# Mutants of a helical minibinder against a DUF3885 protein

## The starting design and its binding site

The target was a DUF3885 domain-containing protein from Bacillales, or possibly a single domain of it, and the binder was a 75-residue minibinder. Every binding effect and structure described here was predicted by computation, not measured.

Target sequence: MDYSYEEFLEDLDAGREIHFVYKNENYYMGAGTGRFMFWKFYDSASEIIGEDSKDLLRKVILDGKQIKELWNLLKIDSVFR

Starting design: SRKDREFVRIYLVKEVADMSFEEIEELMASKSDEELDEYFFELARKIAEREGLDVPSQALRPIAKAMLELFRLVK

The two are predicted to dock like this:
């Protein structure tokens, strides 16, 4: 229930797959294929690839802000192993 | 192998996520859960064939079921 930004960083760095909702849209972040990936569901042009978790987080910009800045507006739906 | 199964699972999710919202709505409107399970199974099989991965049909069924469960969570 109280899932912290620090837990999110640990999960992403561990290669876990994270699904979240922002402004009623669904998003993915994960590293299941050895590549850190971000995409918005049902939007094929949204894919962003990072070299590691830090690189991916730096590249992901929503409404002109990074996820750290938006953390209180994100709802984490699930974290997959 | 386990790596091959993980590859298929993740790229199945990505293939579905790359569909347009209109395609997703049409898929939901036209197919029962049983038909969706078979649809995801066939997608997983095609991914494995396309990538030359050694994933037996028995391993593809749980992957398709997991996709169906995720599909219900993501609208």
């Amino acid at each position: 229930m109280d899932y912290s930004y620090e837990e999110f960083l640990e999960d992403l760095d561990a290669g876990r797959e994270i699904h979240f909702v922002y402004k009623n849209e669904n998003y993915y972040m994960g590293a299941g294929t050895g590549r850190f990936m971000f995409w918005k569901f049902y939007d094929s042009a949204s894919e962003i690839i990072g070299e590691d978790s830090k690189d991916l987080l730096r590249k992901v910009i929503l409404d002109g802000k990074q996820i750290k800045e938006l953390w209180n507006l994100l709802k984490i739906d699930s974290v997959f192993r | 192998s386990r790596k091959d199964r993980e590859f298929v699972r993740i790229y199945l999710v990505k293939e579905v996520a790359d569909m347009s919202f209109e395609e997703i709505e049409e898929l939901m409107a036209s197919k029962s859960d049983e038909e969706l399970d078979e649809y995801f199974f066939e997608l997983a099989r095609k991914i494995a064939e396309r990538e030359g991965l050694d994933v037996p049909s028995q391993a593809l069924r749980p992957i398709a079921k997991a996709m169906l469960e995720l599909f219900r969570l993501v609208k």

The binder's first helix supplied most of the interface. Its Arg9 and Lys14 formed salt bridges with target Glu17 and Glu47, respectively, while Ile10 and Tyr11 rested on the target loop around Thr33. Binder Val13 met target Phe41, and binder Ala17 sat against target Trp39 and Phe41, sharing a backbone hydrogen bond with target Tyr42. From the second helix, Phe21 and Ile24 leaned on that same tyrosine. Near the binder's C-terminus, Leu70 covered target His19, and Val74 touched target Asn26, Phe41 and Tyr42.

Each mutant was made from the incumbent, the best design so far, and its mutations were carried forward only if it took the incumbent's place.

## The first helix and the C-terminus

Ile10Arg weakened predicted binding. The isoleucine had fitted against target Glu17, Gly32 and Thr33, whereas the mutant could not be placed reliably. Arginine might have paired with the glutamate, but a compact nonpolar side chain apparently suited this spot better.

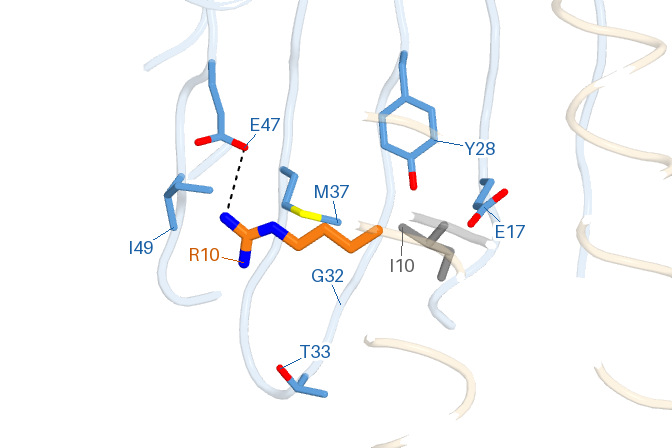
Ile10Arg, with the old side chain gray, the new one orange and target residues blue, including Glu17, Gly32 and Thr33. The close-ups each come from a single predicted structure, whose polar contacts are dashed; only those that persist from model to model count as bonds in the text.

Arg9Tyr gave a predicted loss. Tyrosine lacks the positive charge needed for the salt bridge to target Glu17, a likely explanation, although the mutant's own contacts were uncertain.

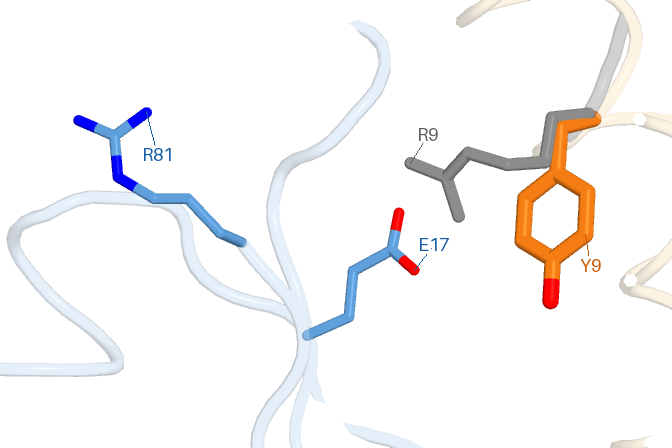
Arg9Tyr laid onto the earlier design's pose, beside target Glu17 and Arg81.

With Lys75Tyr, at the binder's last residue, the modelled interface deteriorated. The lysine had made no lasting target contact and the mutant had no dependable pose, so contacts did not explain the result.

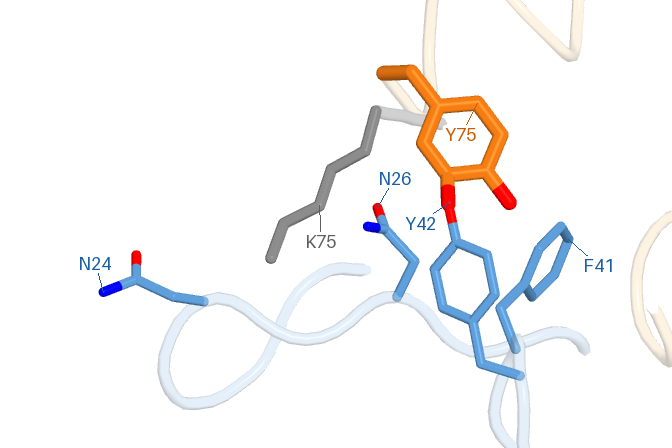
Lys75Tyr with target Asn24, Asn26, Phe41 and Tyr42.

## Around target Trp39, Phe41 and Tyr42

The mutant combining Ala17Leu, Ile24Val, Leu70Val and Val74Ala was expected to be a weaker binder. It enlarged the residue facing target Trp39 and Phe41 while trimming those on target Tyr42, His19 and Asn26. Its placement was unclear, and either crowding or lost packing could have been responsible.

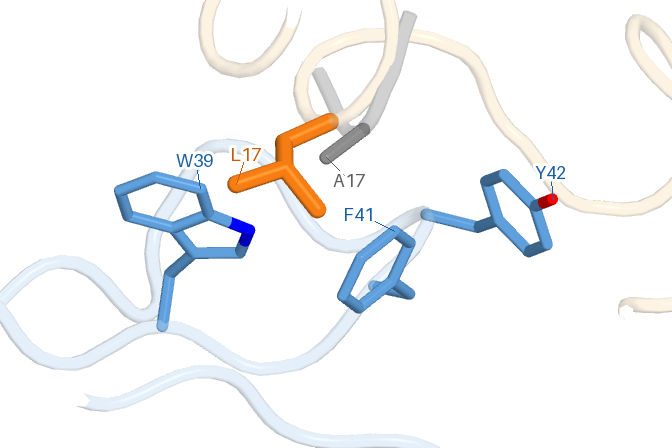
Ala17Leu laid onto the earlier design's pose, with target Trp39, Phe41 and Tyr42.

Phe21Gln, in the second helix, produced a large predicted gain and became the incumbent. Phenylalanine had pressed against target Tyr42, which glutamine only grazed, and binder Ile10 lost its contact with target Glu17. Reduced contact did not itself explain a gain; perhaps the bulky ring had been an awkward neighbour for the tyrosine.

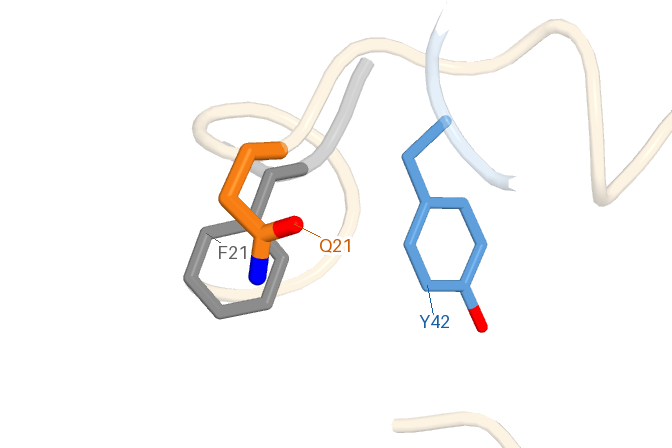
Phe21Gln beside target Tyr42.

Predicted binding was much weaker with Glu6Tyr, Val13Glu, Ile24Arg and Leu70Ala. The mutant shed a negative charge near target Glu17, but put charges where nonpolar residues had met target Phe41 and Tyr42, and shortened the side chain on target His19. No reliable pose emerged, and the costs presumably outweighed any relief of repulsion.

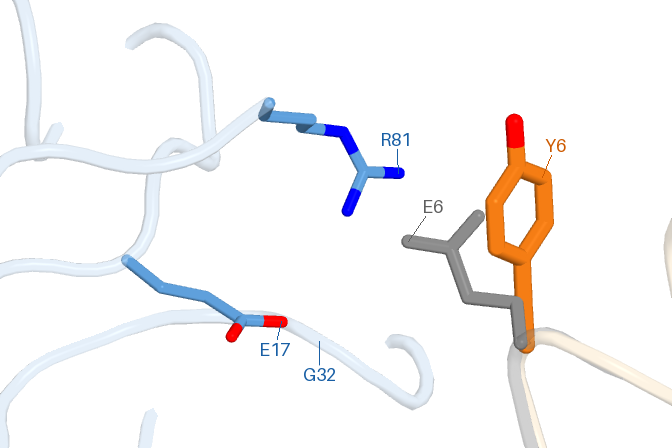
Glu6Tyr laid onto the earlier design's pose, with target Glu17, Gly32 and Arg81.

Ser1Met, Met19Ile, Asp33Glu and Val74Ile together brought a large predicted loss. Binder Ser1 and Asp33 had lacked stable contacts, and Met19 had only brushed target Tyr42 and Asp43. Val74 had been more involved, touching target Asn26 and Phe41 and hydrogen bonding to Asn26 through its backbone. With the new pose unresolved, no single mutation could be blamed.

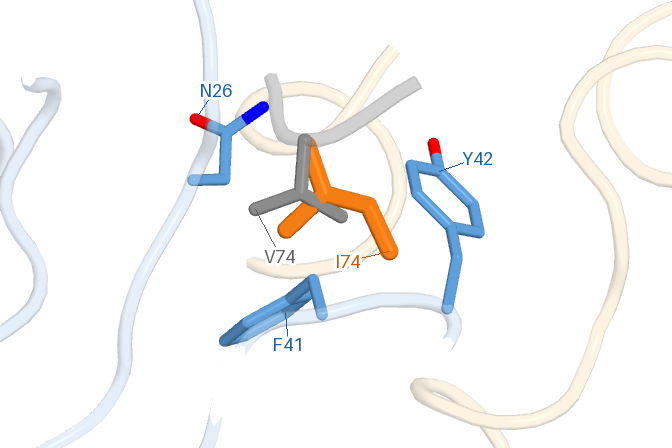
Val74Ile with target Asn26, Phe41 and Tyr42.

Under Val16Leu, Ala17Thr, Ile24Met and Leu70His, the modelled interface deteriorated sharply. Positions 16, 24 and 70 kept similar contacts, and Thr17 added a hydrogen bond to target Trp39. However, binder Val13 and Val74 both left target Phe41, and the backbone bond to target Asn26 disappeared. The new polar contact seemed poor compensation.

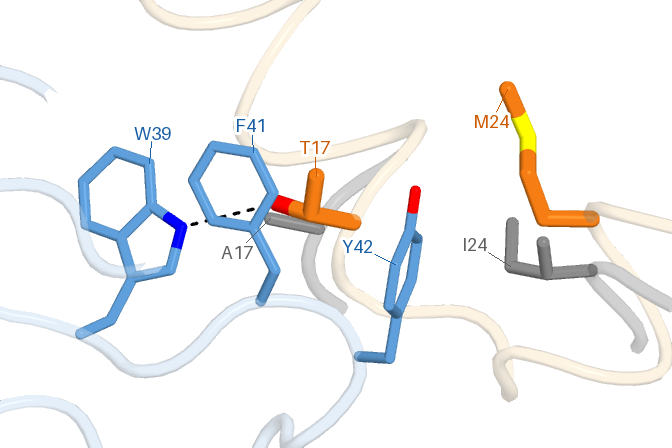
Ala17Thr and Ile24Met with target Trp39, Phe41 and Tyr42.

A mutant carrying Asp18Gly, Gln21Pro, Leu73Arg and Val74Ile was expected to be a far weaker binder. Arg73 gained a salt bridge to target Asp77 and Ile74 reached target Tyr42, but Gly18 scarcely met target Ser44 and Pro21 held no contact. Binder Ile10 and Tyr11 came off target Thr33, and binder Ala17 off target Trp39, suggesting that the first helix had shifted unfavourably.

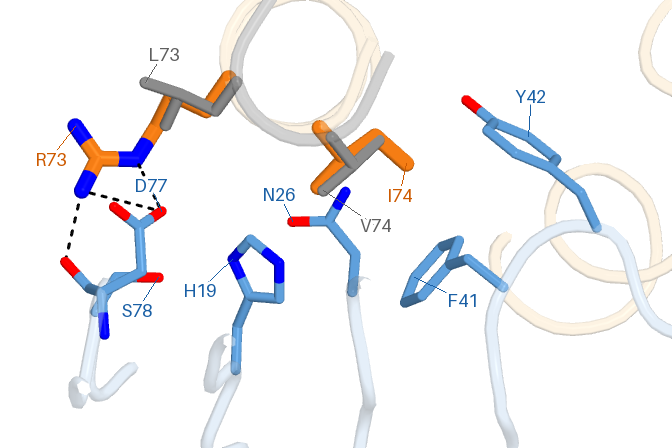
Val74Ile and Leu73Arg with target residues including Asn26, Tyr42 and Asp77.

Ala17Val alone made predicted binding much weaker. Valine preserved alanine's contacts with target Trp39 and Phe41 and the backbone bond to Tyr42. Yet binder Val13 moved from target Phe41 to Tyr28 and Trp39, and binder Ile10 and Tyr11 lost target Thr33. Extra bulk at this close approach probably displaced the helix, consistent with the earlier leucine and threonine mutants.

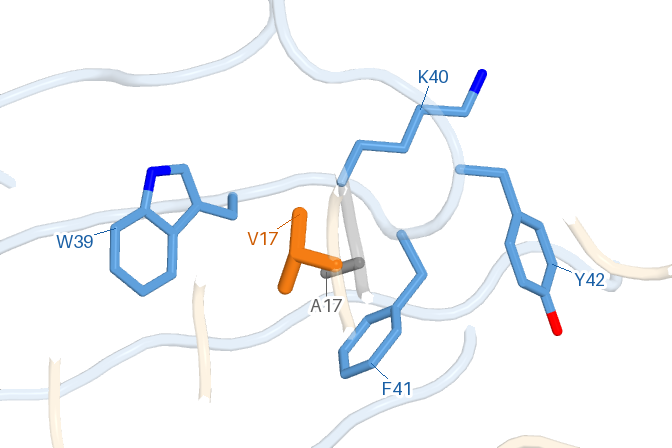
Ala17Val with target Trp39, Lys40, Phe41 and Tyr42.

Gln21Pro improved the modelled interface and was carried forward. Proline rested against target Tyr42, where glutamine had made only glancing contact. Its compact ring, often well tolerated at the start of a helix, may have supplied packing without phenylalanine's bulk. The earlier combination containing it had hidden this benefit.

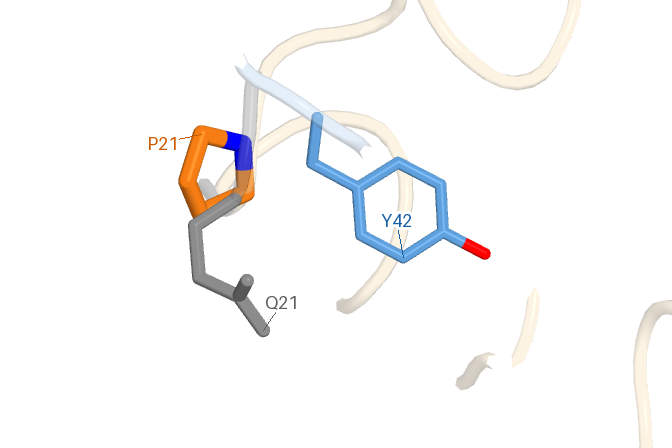
Gln21Pro beside target Tyr42.

Combining Arg9His, Val13Phe, Ala17Ile and Leu70Glu caused a large predicted loss. This removed the arginine paired with target Glu17, enlarged side chains facing target Phe41, and put a charge where leucine had touched target His19 and Phe80. Any of these could have hurt, and no trustworthy pose was available to distinguish them.

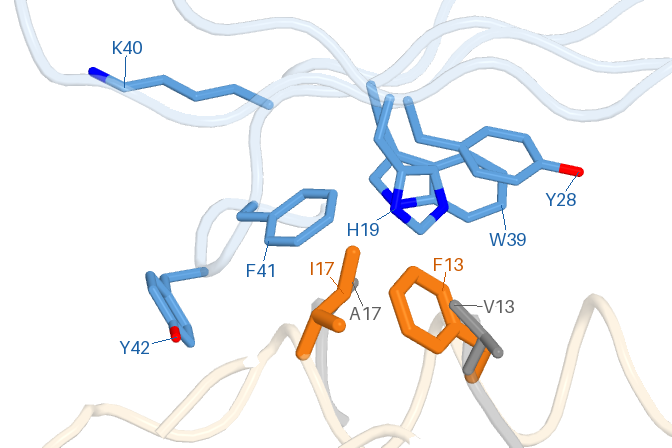
Ala17Ile and Val13Phe with target residues including Tyr28, Trp39 and Phe41.

## The end of the first helix and the binder's tail

Asp18Met was expected to make a much weaker binder. Methionine kept the aspartate's contact with target Ser44 and added target Trp39, while binder Ile10 lost a contact with target Tyr28. These modest changes did not account for the size of the loss.

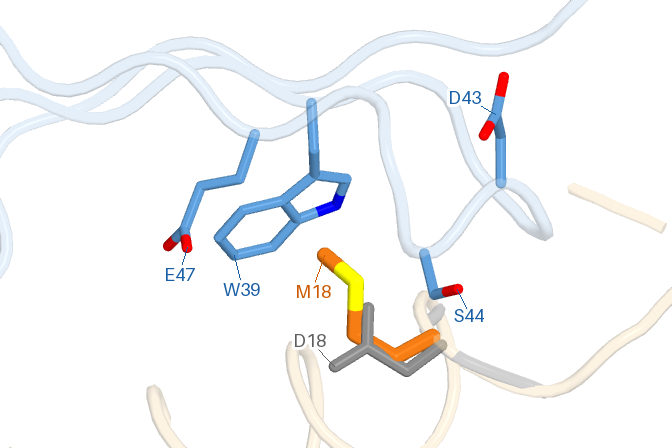
Asp18Met with target Trp39, Asp43, Ser44 and Glu47.

With Phe7Ile, Asp18Met, Leu73Arg and Val74Leu together, predicted binding was stronger, and all four entered the incumbent. Met18 again reached target Trp39 and Ser44. Leu74 lay against target Asn26, Phe41 and Tyr42, trading valine's backbone hydrogen bonds for wider packing, and binder Ile10 returned from target Tyr28 to Glu17. Position 7 still had no persistent contact, and Arg73 only skimmed target Ser78. Since Asp18Met had lost alone, its effect seemed to depend on context, and the credit belonged to the set.

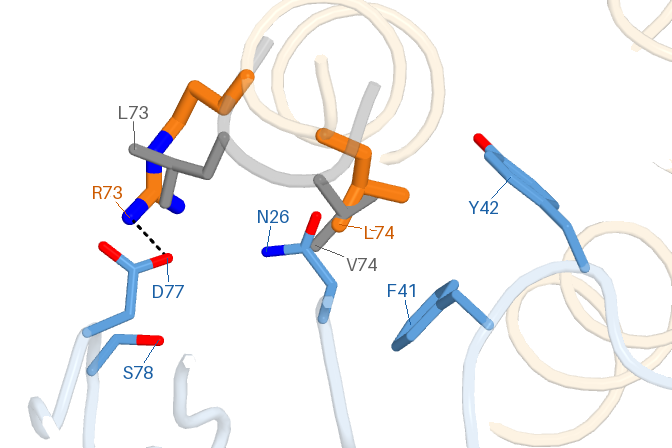
Val74Leu and Leu73Arg with target Asn26, Phe41, Tyr42, Asp77 and Ser78.

Lys14Pro led to a large predicted loss. Lysine had lain along target Trp39 and paired with target Glu47, whereas the mutant found no convincing pose. Proline cannot form that salt bridge and, in mid-helix, probably distorted the backbone too.

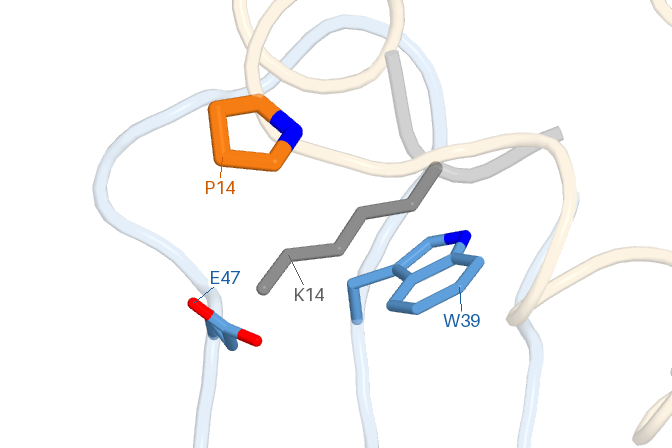
Lys14Pro laid onto the earlier design's pose, with target Trp39 and Glu47.

After Met18Gly, predicted binding was weaker. Glycine gave up target Trp39 and nearly all contact with Ser44, and binder Ile10 left target Glu17. Added packing by binder Lys14 and a backbone bond from binder Ala17 to target Asp43 apparently did not compensate. Glycine may also have loosened the end of the helix.

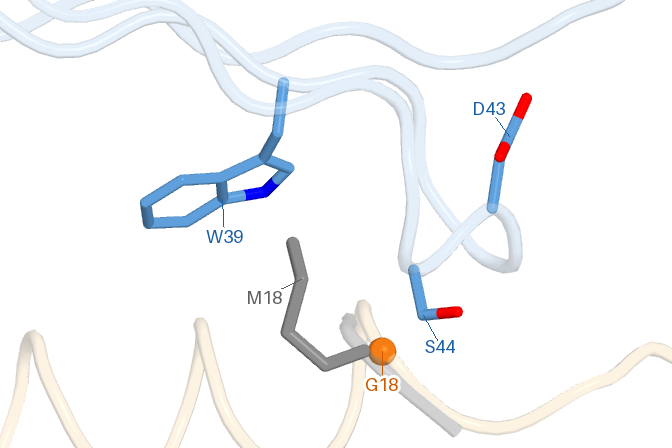
Met18Gly with target Trp39, Asp43 and Ser44.

## The fourth helix and the edges of the interface

Leu70Tyr made the modelled interface deteriorate greatly. Leucine had covered target His19, but tyrosine merely brushed target Phe41, and binder Leu74 lost target Asn26. The larger, stiffer side chain probably could not fit the leucine's place.

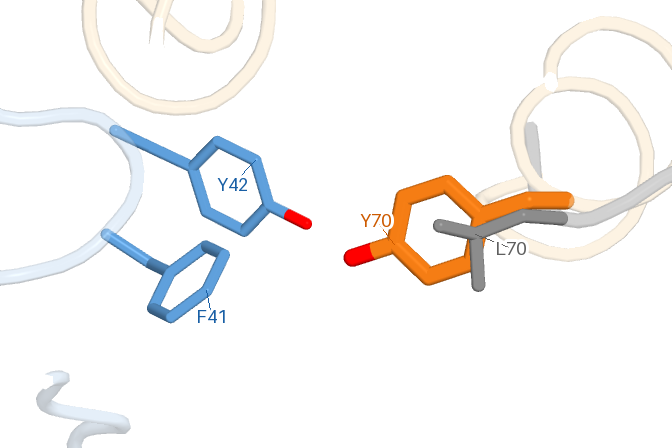
Leu70Tyr, with the old binder laid onto the new pose, alongside target Phe41 and Tyr42.

Met18Asp, Ser20Thr, Arg73Lys and Leu74Val gave much weaker predicted binding. Asp18 retained only target Ser44, Val74 kept just a faint touch on target Tyr42, and positions 20 and 73 lost their marginal contacts. Binder Ala17, Pro21 and Leu70 also parted from target Trp39, Tyr42 and His19, respectively. New contacts, including a hydrogen bond from binder Tyr11 to target Arg35, seemed unable to replace this packing on aromatic rings.

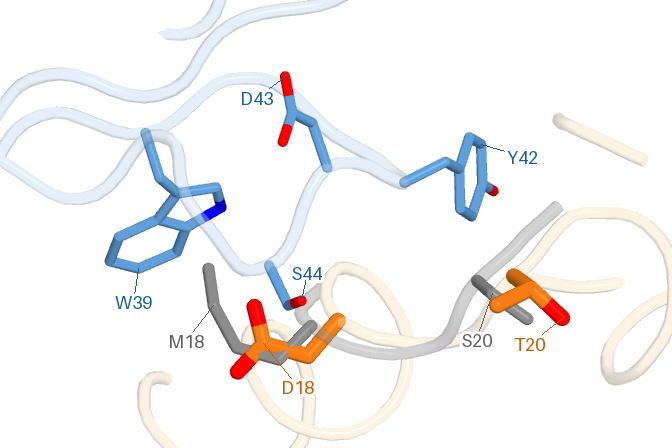
Met18Asp and Ser20Thr with target Trp39, Tyr42, Asp43 and Ser44.

The mutant with Glu6Lys, Arg9Met, Leu70Ala and Arg73Glu was expected to be a far weaker binder. Lys6 hydrogen bonded to the backbone of target Arg81, but the other new residues made no sustained contact. The salt bridge to target Glu17 and the packing on target His19 vanished, and binder Val13, Pro21 and Leu74 also lost contacts. These losses likely overwhelmed any benefit at position 6.

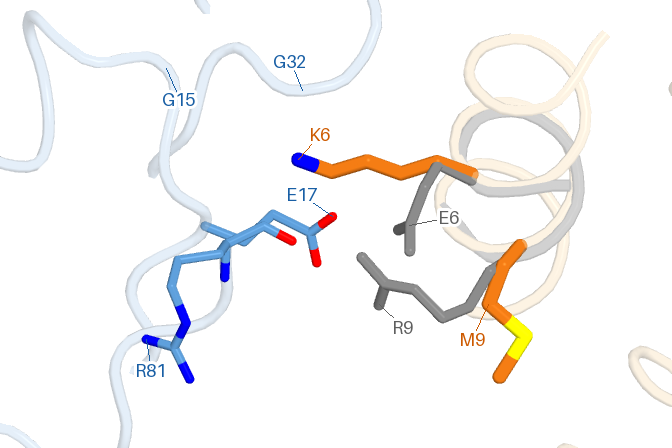
Glu6Lys and Arg9Met with target Gly15, Glu17, Gly32 and Arg81.

## The whole interface

The best design carried Phe7Ile, Asp18Met, Phe21Pro (by way of glutamine), Leu73Arg and Val74Leu. Its interface was confidently modelled, and its predicted binding was much stronger than that of the start.

Final design: SRKDREIVRIYLVKEVAMMSPEEIEELMASKSDEELDEYFFELARKIAEREGLDVPSQALRPIAKAMLELFRRLK

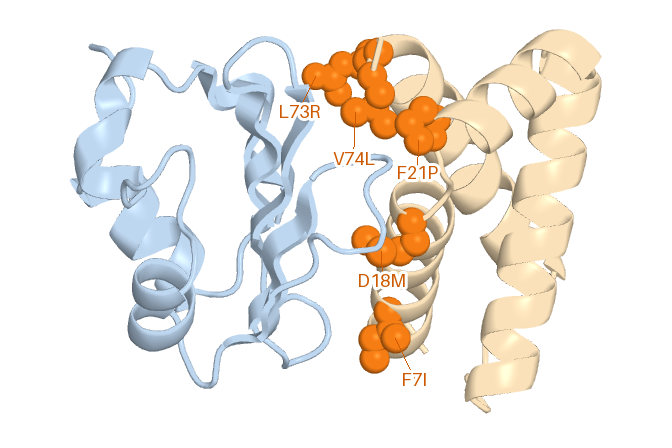
The final complex, with the target pale blue, the binder pale orange and side chains that differ from the start as orange spheres.

The predictions favored a binder that surrounded target Trp39, Phe41 and Tyr42 with well-fitted, mostly nonpolar side chains. On the first helix, this meant a small alanine at 17, with its backbone bonded to target Tyr42, supported by Val13 on target Phe41 and by Ile10 and Tyr11 on target Thr33. Positive side chains at binder positions 9 and 14 matched target Glu17 and Glu47.

On the second helix, the predictions preferred proline at 21 to glutamine, and both to phenylalanine, with Ile24 also resting on target Tyr42. Leucine suited binder position 70, against target His19. Binder Met18 and Leu74 extended the packing, but were favored as part of a combination.

The predictions argued against extra bulk at binder position 17, arginine at 10, tyrosine at 9, 70 or 75, proline at 14 and glycine at 18. They also disfavored mutants that gained a hydrogen bond or salt bridge while giving up packing on the target's aromatic residues.